Designing a nanobody against the nickel-responsive regulator of Acidianus

The starting design is a nanobody that rests its CDR loops and part of its framework against the helices and an adjoining loop of the target, a nickel-responsive regulator from Acidianus. All structures and binding outcomes here come from computation rather than experiment.

Target: MSAEKISVSIPRDLLEQLEKFMKKSSVMDRSKIFQIALRNFLDENLSEDKEVTGIINIIYNEDSTGDITKVQHEKLISIISTLHIHLNEKECMEAIAVKGKKKELIDLALILSQIRGVKKVKLLTYNENEK

Starting design: QVQLQESGGGLVQAGGSLRLSCKASGIISEEDRVTWYRQAPGKERELVALIADEENPYTVDSVKGRFTISRDNVQNTVYLEMNNLKPEDTAVYYCNANDREDDEEYWGQGTQVTVSS

In silico complex, binder last:
């Protein structure tokens, strides 16, 4: 399988973190790390015009709840169930089981990740006919 | 250290336009989140628009199609273009910048927008 060479620009501090990681782990080179990161990004973010079932995992400061709720209500998705966890007095974690078009779920996850006080968002989707 | 200054508010008639600016005194990277909020008298502060990069702006439904958020990294400034203004848009508008990496956040002092009927 042939590989193509590309050039990218990344912030210096991110490059320093990458280089520190590679020094601690002799089994991973730069190319493999980028391939893993790119595959994960594409798996999470390729848009489709298909109904899927998914789970949105979100970690956030509780003072962001109003903004998160507002954004969720503006998207046309069906919430199946929600697991809510207070991690501590200030931070919450939720797993939100949802059904909707994959495009809408990806857009929602992206917007949520940009809200003030949101620390992490991950989206897992499943489409029975994807393979 | 980042300091934010809003400008561009004022009194405008319904249907009019204003352009708000949020200028940062420190370095704002393309990956920092910038959010416009507004607070009308007697109401809670509410999200209006956000931008993390130039290609993925977001505006809430109540202002969608009327407000546009944009970023000028050369001027180190984020803009909120406000068109077809309505009396219910009357509020103090604040910008907020939030660093993804270290949870640092910064608020401006706010700029008053008053829309007369």
């Amino acid at each position: 399988m042939s590989a193509e060479k590309i050039s990218v620009s990344i912030p210096r501090d991110l490059l320093e973190q990458l280089e520190k990681f590679m020094k601690k782990s002799s089994v991973m080179d730069r190319s493999k790390i980028f391939q893993i990161a790119l595959r994960n990004f594409l798996d999470e973010n390729l848009s489709e015009d298909k109904e899927v079932t998914g789970i949105i995992n979100i970690i956030y400061n509780e003072d962001s709840t109003g903004d998160i709720t507002k954004v969720q209500h503006e998207k046309l998705i069906s919430i199946i169930s929600t697991l809510h966890i207070h991690l501590n007095e200030k931070e919450c974690m939720e797993a939100i089981a949802v059904k909707g078009k994959k495009k809408e779920l990806i857009d929602l996850a992206l917007i949520l990740s940009q809200i003030r006080g949101v620390k992490k968002v991950k989206l897992l989707t499943y489409n029975e006919n994807e393979k | 250290q980042v300091q934010l200054q809003e400008s561009g508010g004022g009194l405008v008639q319904a249907g009019g336009s204003l352009r708000l600016s949020c200028k940062a005194s420190g370095i704002i990277s393309e990956e920092d989140r910038v959010t416009w909020y507004r607070q009308a008298p007697g109401k809670e502060r509410e999200l209006v628009a956000l931008i993390a990069d130039e290609e993925n702006p977001y505006t809430v439904d109540s202002v969608k199609g009327r407000f546009t958020i944009s970023r000028d990294n050369v001027q180190n400034t984020v803009y909120l273009e406000m068109n077809n203004l309505k009396p219910e848009d009357t509020a103090v508008y604040y910008c907020n910048a939030n660093d993804r990496e270290d949870d640092e956040e910064y608020w401006g002092q706010g700029t008053q927008v008053t829309v007369s009927s």

Numbering runs sequentially along each chain, not by an antibody scheme. The binder's Leu50 and Tyr58 lie against a patch formed by the target's Val71, Ile111, Gln114 and Ile115. Its Arg33 hydrogen-bonds to the target's backbone nearby, while Asp103 and Glu105 pair with the target's Lys119 and Arg116, respectively. Each step makes one mutation in the parent sequence, meaning the best design so far.

1. What does Leu50Phe do to affinity for the target? It is predicted to raise it. Leucine at this CDR2 position touches the target's Gln114 and Ile115, and phenylalanine keeps both while reaching Ile111. The larger ring probably covers more of this mostly nonpolar patch. Phe50 joins the parent sequence.

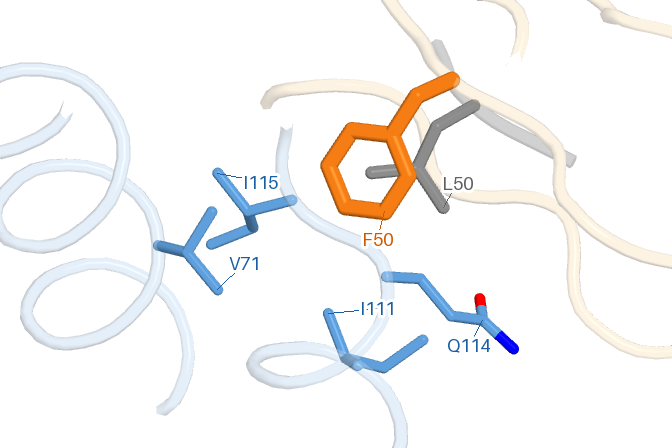
Leu50Phe near the target's Val71, Ile111, Gln114 and Ile115, with the old side chain gray, the new one orange and target residues blue. The close-ups each come from a single predicted structure, whose polar contacts are dashed; a bond that most other predictions lack is treated as absent in the text.

2. Does Arg33Ser disrupt association with the target? Yes, severely, in the prediction. In CDR1, the long arginine lies against the target's Gln114 and hydrogen-bonds to the backbone of Ser113, Gln114 and Val118. With serine, the binder finds no reliable placement, suggesting that this parent depends on arginine's reach. Arg33 stays.

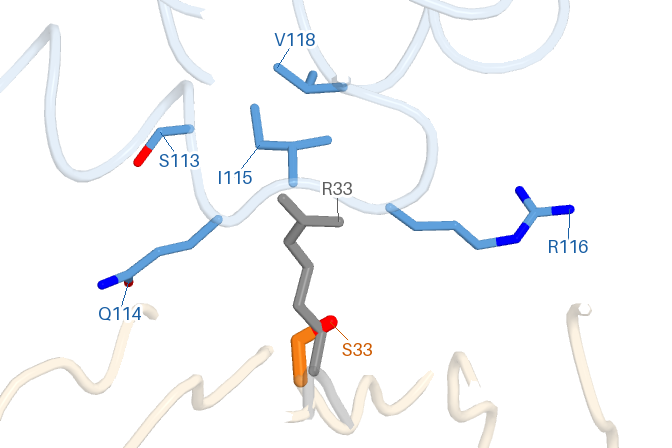
Arg33Ser, laid onto the earlier design's pose, beside the target's Ser113 to Arg116 and Val118.

3. With Glu105Asp, is binding tightened or loosened? Tightened, by the look of the model. Either acid at this CDR3 position forms a salt bridge with the target's Arg116. With the shorter one, the binder's Asn98 also meets Arg116 and Asp103 hydrogen-bonds to the target's Asn61, although Tyr37 stops resting on Arg116. CDR3 may simply sit better. Asp105 is carried forward.

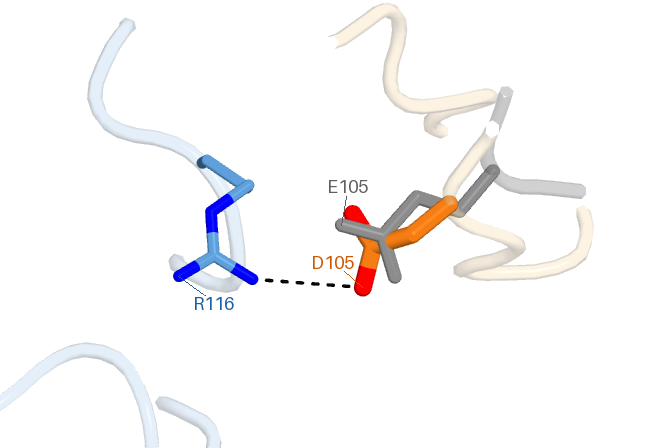
Glu105Asp beside the target's Arg116.

4. Where does Arg33Ser stand against the parent sequence, now that Asp105 is present? Far behind in predicted binding. Here arginine bonds to the target's backbone at Ser113, Ile115 and Val118 and leans on Gln114 and Ile115. Serine again leaves the complex without a dependable arrangement, so the shorter acid does not appear to relieve the need for Arg33, which is retained.

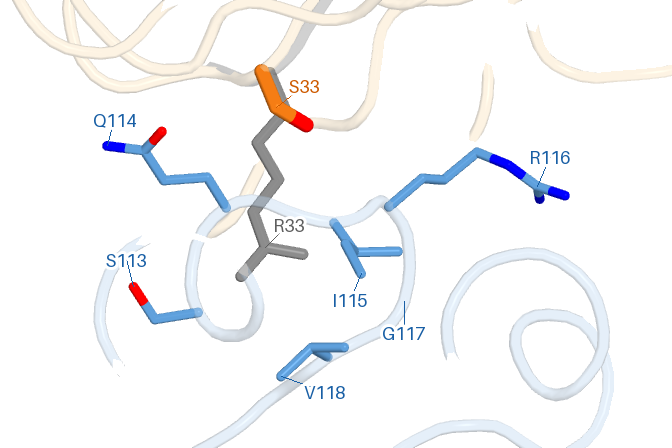
Arg33Ser, superimposed on the earlier design's pose, with the target's Ser113 to Val118.

5. Does Thr59Ser favour binding or disfavour it? Neither, the prediction suggests. This CDR2 threonine only grazes the target's Glu74, and serine makes no lasting contact. A methyl group at the margin of the interface seems to matter little. The parent keeps Thr59.

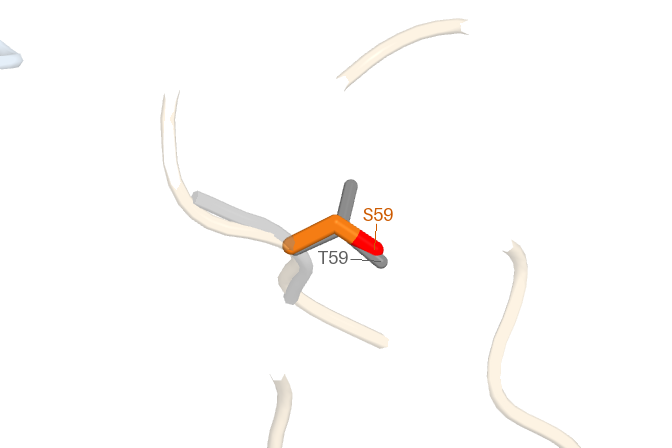
Thr59Ser, with no target residue close enough to be drawn.

6. What does Asp105Ala do to affinity? It sharply reduces the computed affinity. Alanine cannot form the salt bridge to the target's Arg116, and the binder's Asp103 also loses its bond to the target's Asn61. Fresh contacts, from Tyr37 to the target's Arg116 and Asp102 to its Gly117, do not compensate. Arg116 appears to need a polar partner here, and Asp105 remains.

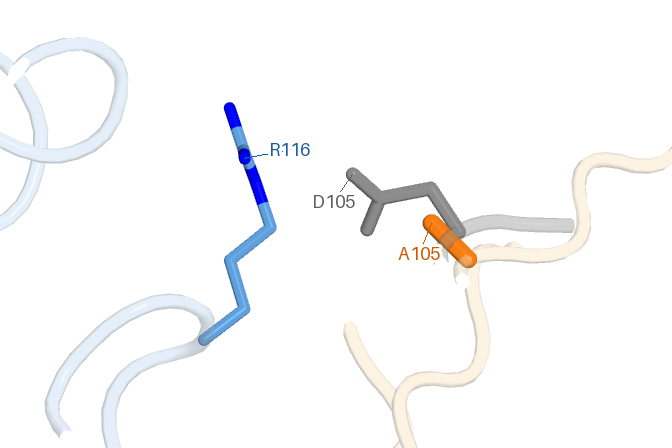
Asp105Ala next to the target's Arg116.

7. Does Phe50Pro disrupt association? Yes, the modelled association suffers greatly. Phenylalanine spans the target's Val71, Ile111, Gln114 and Ile115, whereas the proline variant cannot be placed with confidence. Proline removes the broad aromatic surface and may also distort the binder's strand by restricting its backbone. Phe50 is kept.

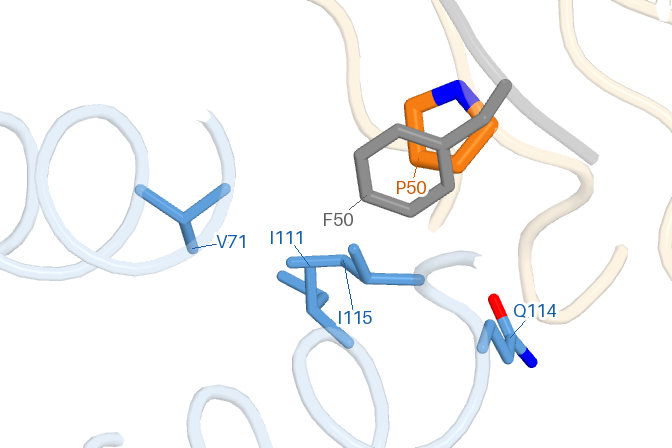
Phe50Pro with the target's Val71, Ile111, Gln114 and Ile115.

8. With Thr35Ala, is binding tightened or loosened? Loosened, according to the prediction. The CDR1 threonine merely brushes the target's Arg116, and alanine has no persistent contact. The binder even gains contacts, from Arg100 to the backbone of the target's Ser113 and from Trp107 to Arg116, so the contacts do not explain the loss. Thr35 stays.

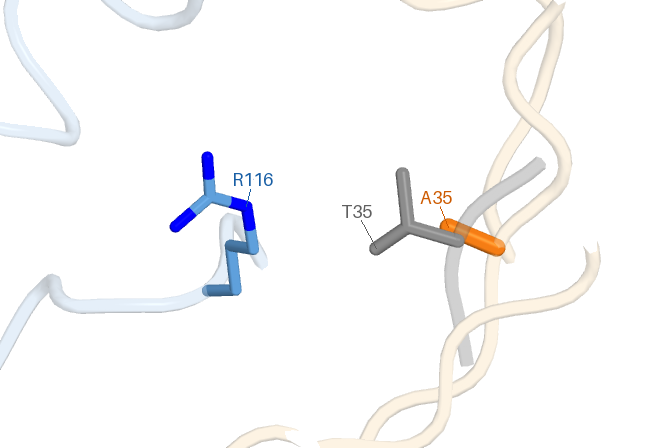
Thr35Ala near the target's Arg116.

9. Where does Tyr58Ile stand relative to the parent sequence? Far behind, as modelled. This CDR2 tyrosine does two jobs, covering the target's Val71 and Ile111 and hydrogen-bonding to Glu74. Isoleucine keeps only Ile111, and the binder's Arg33 loses its bond to the target's Ser113. Nonpolar character alone seems insufficient, so Tyr58 remains.

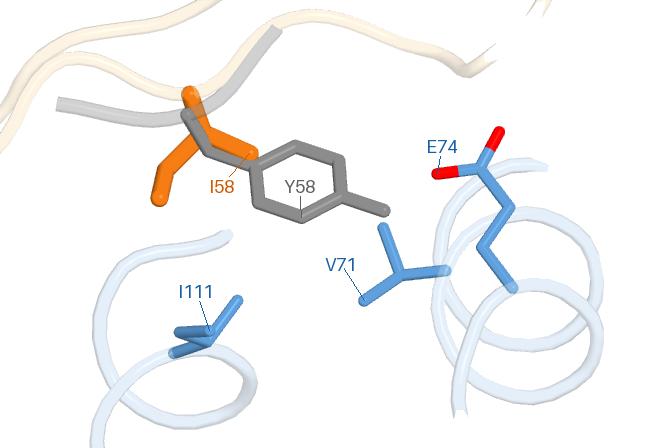
Tyr58Ile facing the target's Val71, Glu74 and Ile111.

10. Does Asn98Trp favour binding or disfavour it? The prediction says it favours it. Asparagine in CDR3 touches only the target's Arg116, while tryptophan lies along Arg116, Gly117, Val118 and Lys119. The binder's Asp103 gains a salt bridge to the target's Lys90, Tyr37 settles back on Arg116, and Arg33 trades its contacts with Ile115 and Val118 for a backbone bond to Gln114. The broad indole ring plausibly suits this stretch, where glycine leaves the backbone accessible. Trp98 enters the parent sequence.

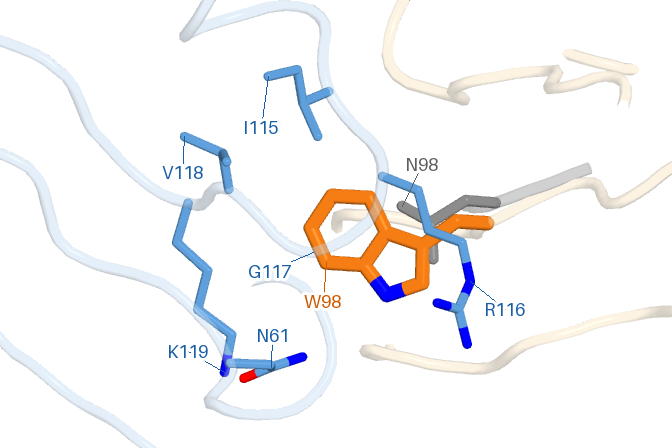
Asn98Trp alongside the target's Asn61 and Ile115 to Lys119.

11. What does Arg33Glu do to affinity? It is expected to reduce it. Glutamate still touches the target's Gln114 but gives up arginine's contact with Arg116 and its backbone bonds to Ser113 and Gln114. The binder's Arg100 picks up bonds to the target's Ser113 and Val118, without making up the loss. A negative charge probably sits poorly among backbone carbonyl oxygens. Arg33 is retained.

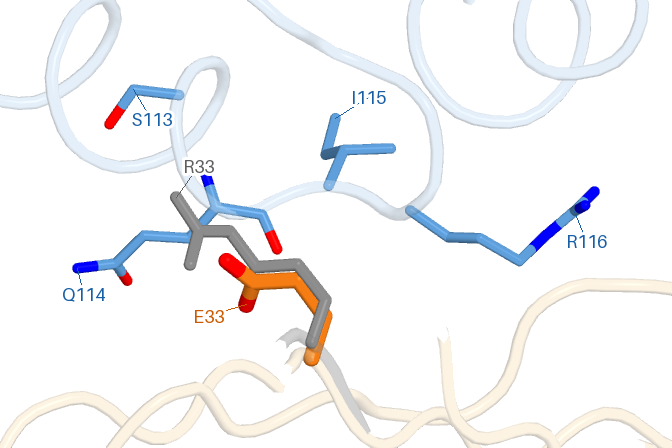
Arg33Glu beside the target's Ser113 to Arg116.

12. Does Phe50Leu disrupt association? Yes, predicted association weakens. The original leucine holds the target's Gln114 and Ile115 but falls short of Val71 and Ile111. The binder's Arg33 loses contacts too, although Asn56 now touches the target's Leu110. The ring's wider coverage seems to matter even with Trp98 present, and Phe50 stays.

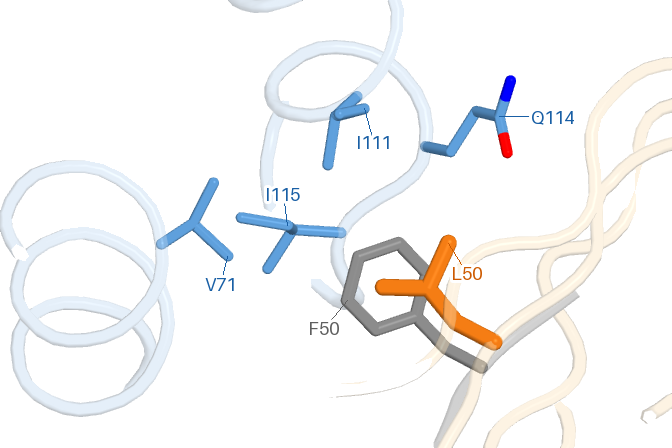
Phe50Leu against the target's Val71, Ile111, Gln114 and Ile115.

13. With Tyr58Lys, is binding tightened or loosened? Loosened, going by the model. Lysine could in principle pair with the target's Glu74, but no such bridge appears. Like isoleucine, it keeps Ile111 and loses Val71 and Glu74. Tyrosine's rigid ring probably both covers the patch and positions its hydroxyl. The parent keeps Tyr58.

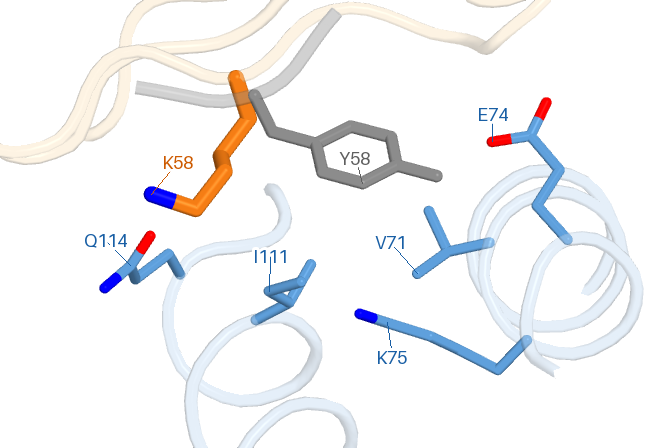
Tyr58Lys among the target's Val71, Glu74, Lys75, Ile111 and Gln114.

14. Where does Trp98Gln stand against the parent sequence? Behind it in computed binding. Glutamine touches the target's Arg116 and hydrogen-bonds to the backbone of Gly117, but no longer covers Val118 or Lys119. The binder's Arg33 shifts its bonds, and Asp103 lets go of the target's Asn61. The new hydrogen bond seems a poor exchange for a broad ring, so Trp98 remains.

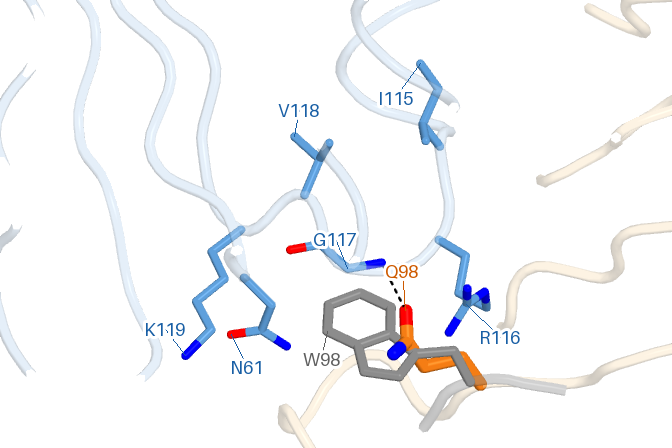
Trp98Gln with the target's Asn61 and Ile115 to Lys119.

15. Does Asp105Asn favour binding or disfavour it? Neither, it seems from the prediction. Aspartate forms a salt bridge with the target's Arg116 but also lies near its like-charged Asp63. Asparagine keeps a hydrogen bond to Arg116 without that repulsion, and the binder's Tyr37 now hydrogen-bonds to Arg116 too. Gains and losses may cancel, so in this parent a neutral polar group suffices. Asp105 stays.

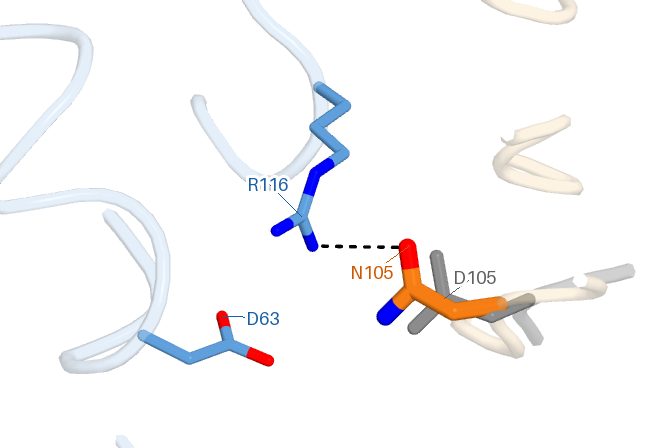
Asp105Asn near the target's Asp63 and Arg116.

16. What does Arg33Ser do to affinity with Trp98 in place? It leaves predicted affinity about the same. Serine keeps a backbone bond to the target's Gln114, the binder's Arg100 takes over the bond to Ser113, and Asp53 and Asn56 gain contacts with the target's Gln114 and Leu110, respectively. Trp98 is the only sequence difference from step 4, so it apparently steadies the interface enough to make arginine dispensable. With no gain, the parent keeps Arg33.

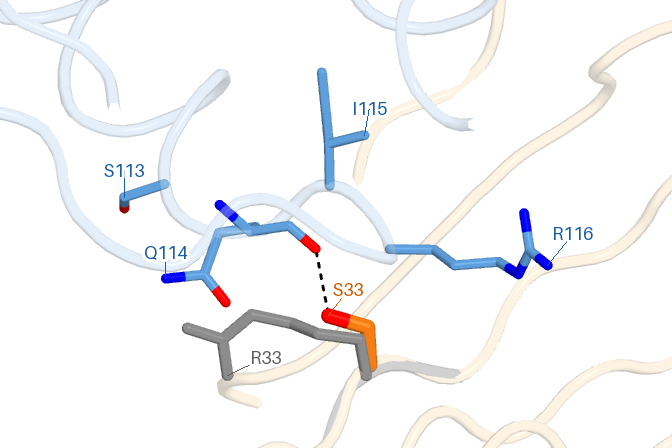
Arg33Ser near the target's Ser113 to Arg116.

The best design overall combines Leu50Phe, Glu105Asp and Asn98Trp. It is predicted to bind far better than the starting design, with a confidently modelled interface.

Final design: QVQLQESGGGLVQAGGSLRLSCKASGIISEEDRVTWYRQAPGKERELVAFIADEENPYTVDSVKGRFTISRDNVQNTVYLEMNNLKPEDTAVYYCNAWDREDDEDYWGQGTQVTVSS

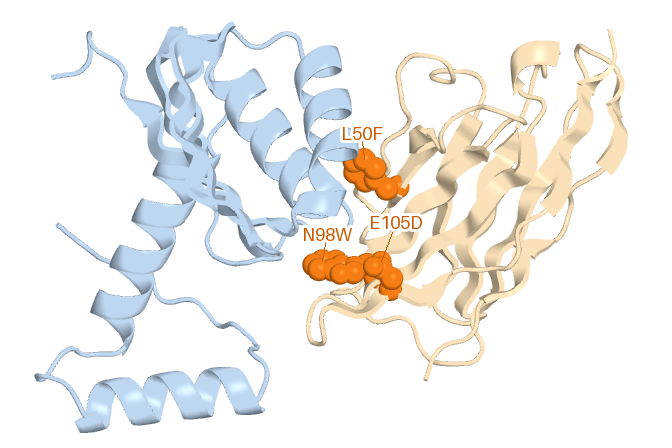
The whole final complex, with the target pale blue, the binder pale orange and the side chains that differ from the start as orange spheres.

So what does this target want from a binder? The predictions favour aromatic side chains at three positions: phenylalanine at 50 over the patch around the target's Ile111 and Ile115, tyrosine at 58 covering its Val71 and bonding to Glu74, and tryptophan at 98 along its Arg116 to Lys119. At binder position 105 they favour a short polar partner for Arg116, either aspartate or, in the final background, asparagine. At 33 they favour arginine against the target's backbone, with serine tolerated only once Trp98 is present. Thr35 is worth keeping, while position 59 accepts serine. They disfavour replacing the aromatics with any of the nonaromatic residues tried, especially proline at 50 and isoleucine at 58, as well as alanine at 105 and glutamate at 33.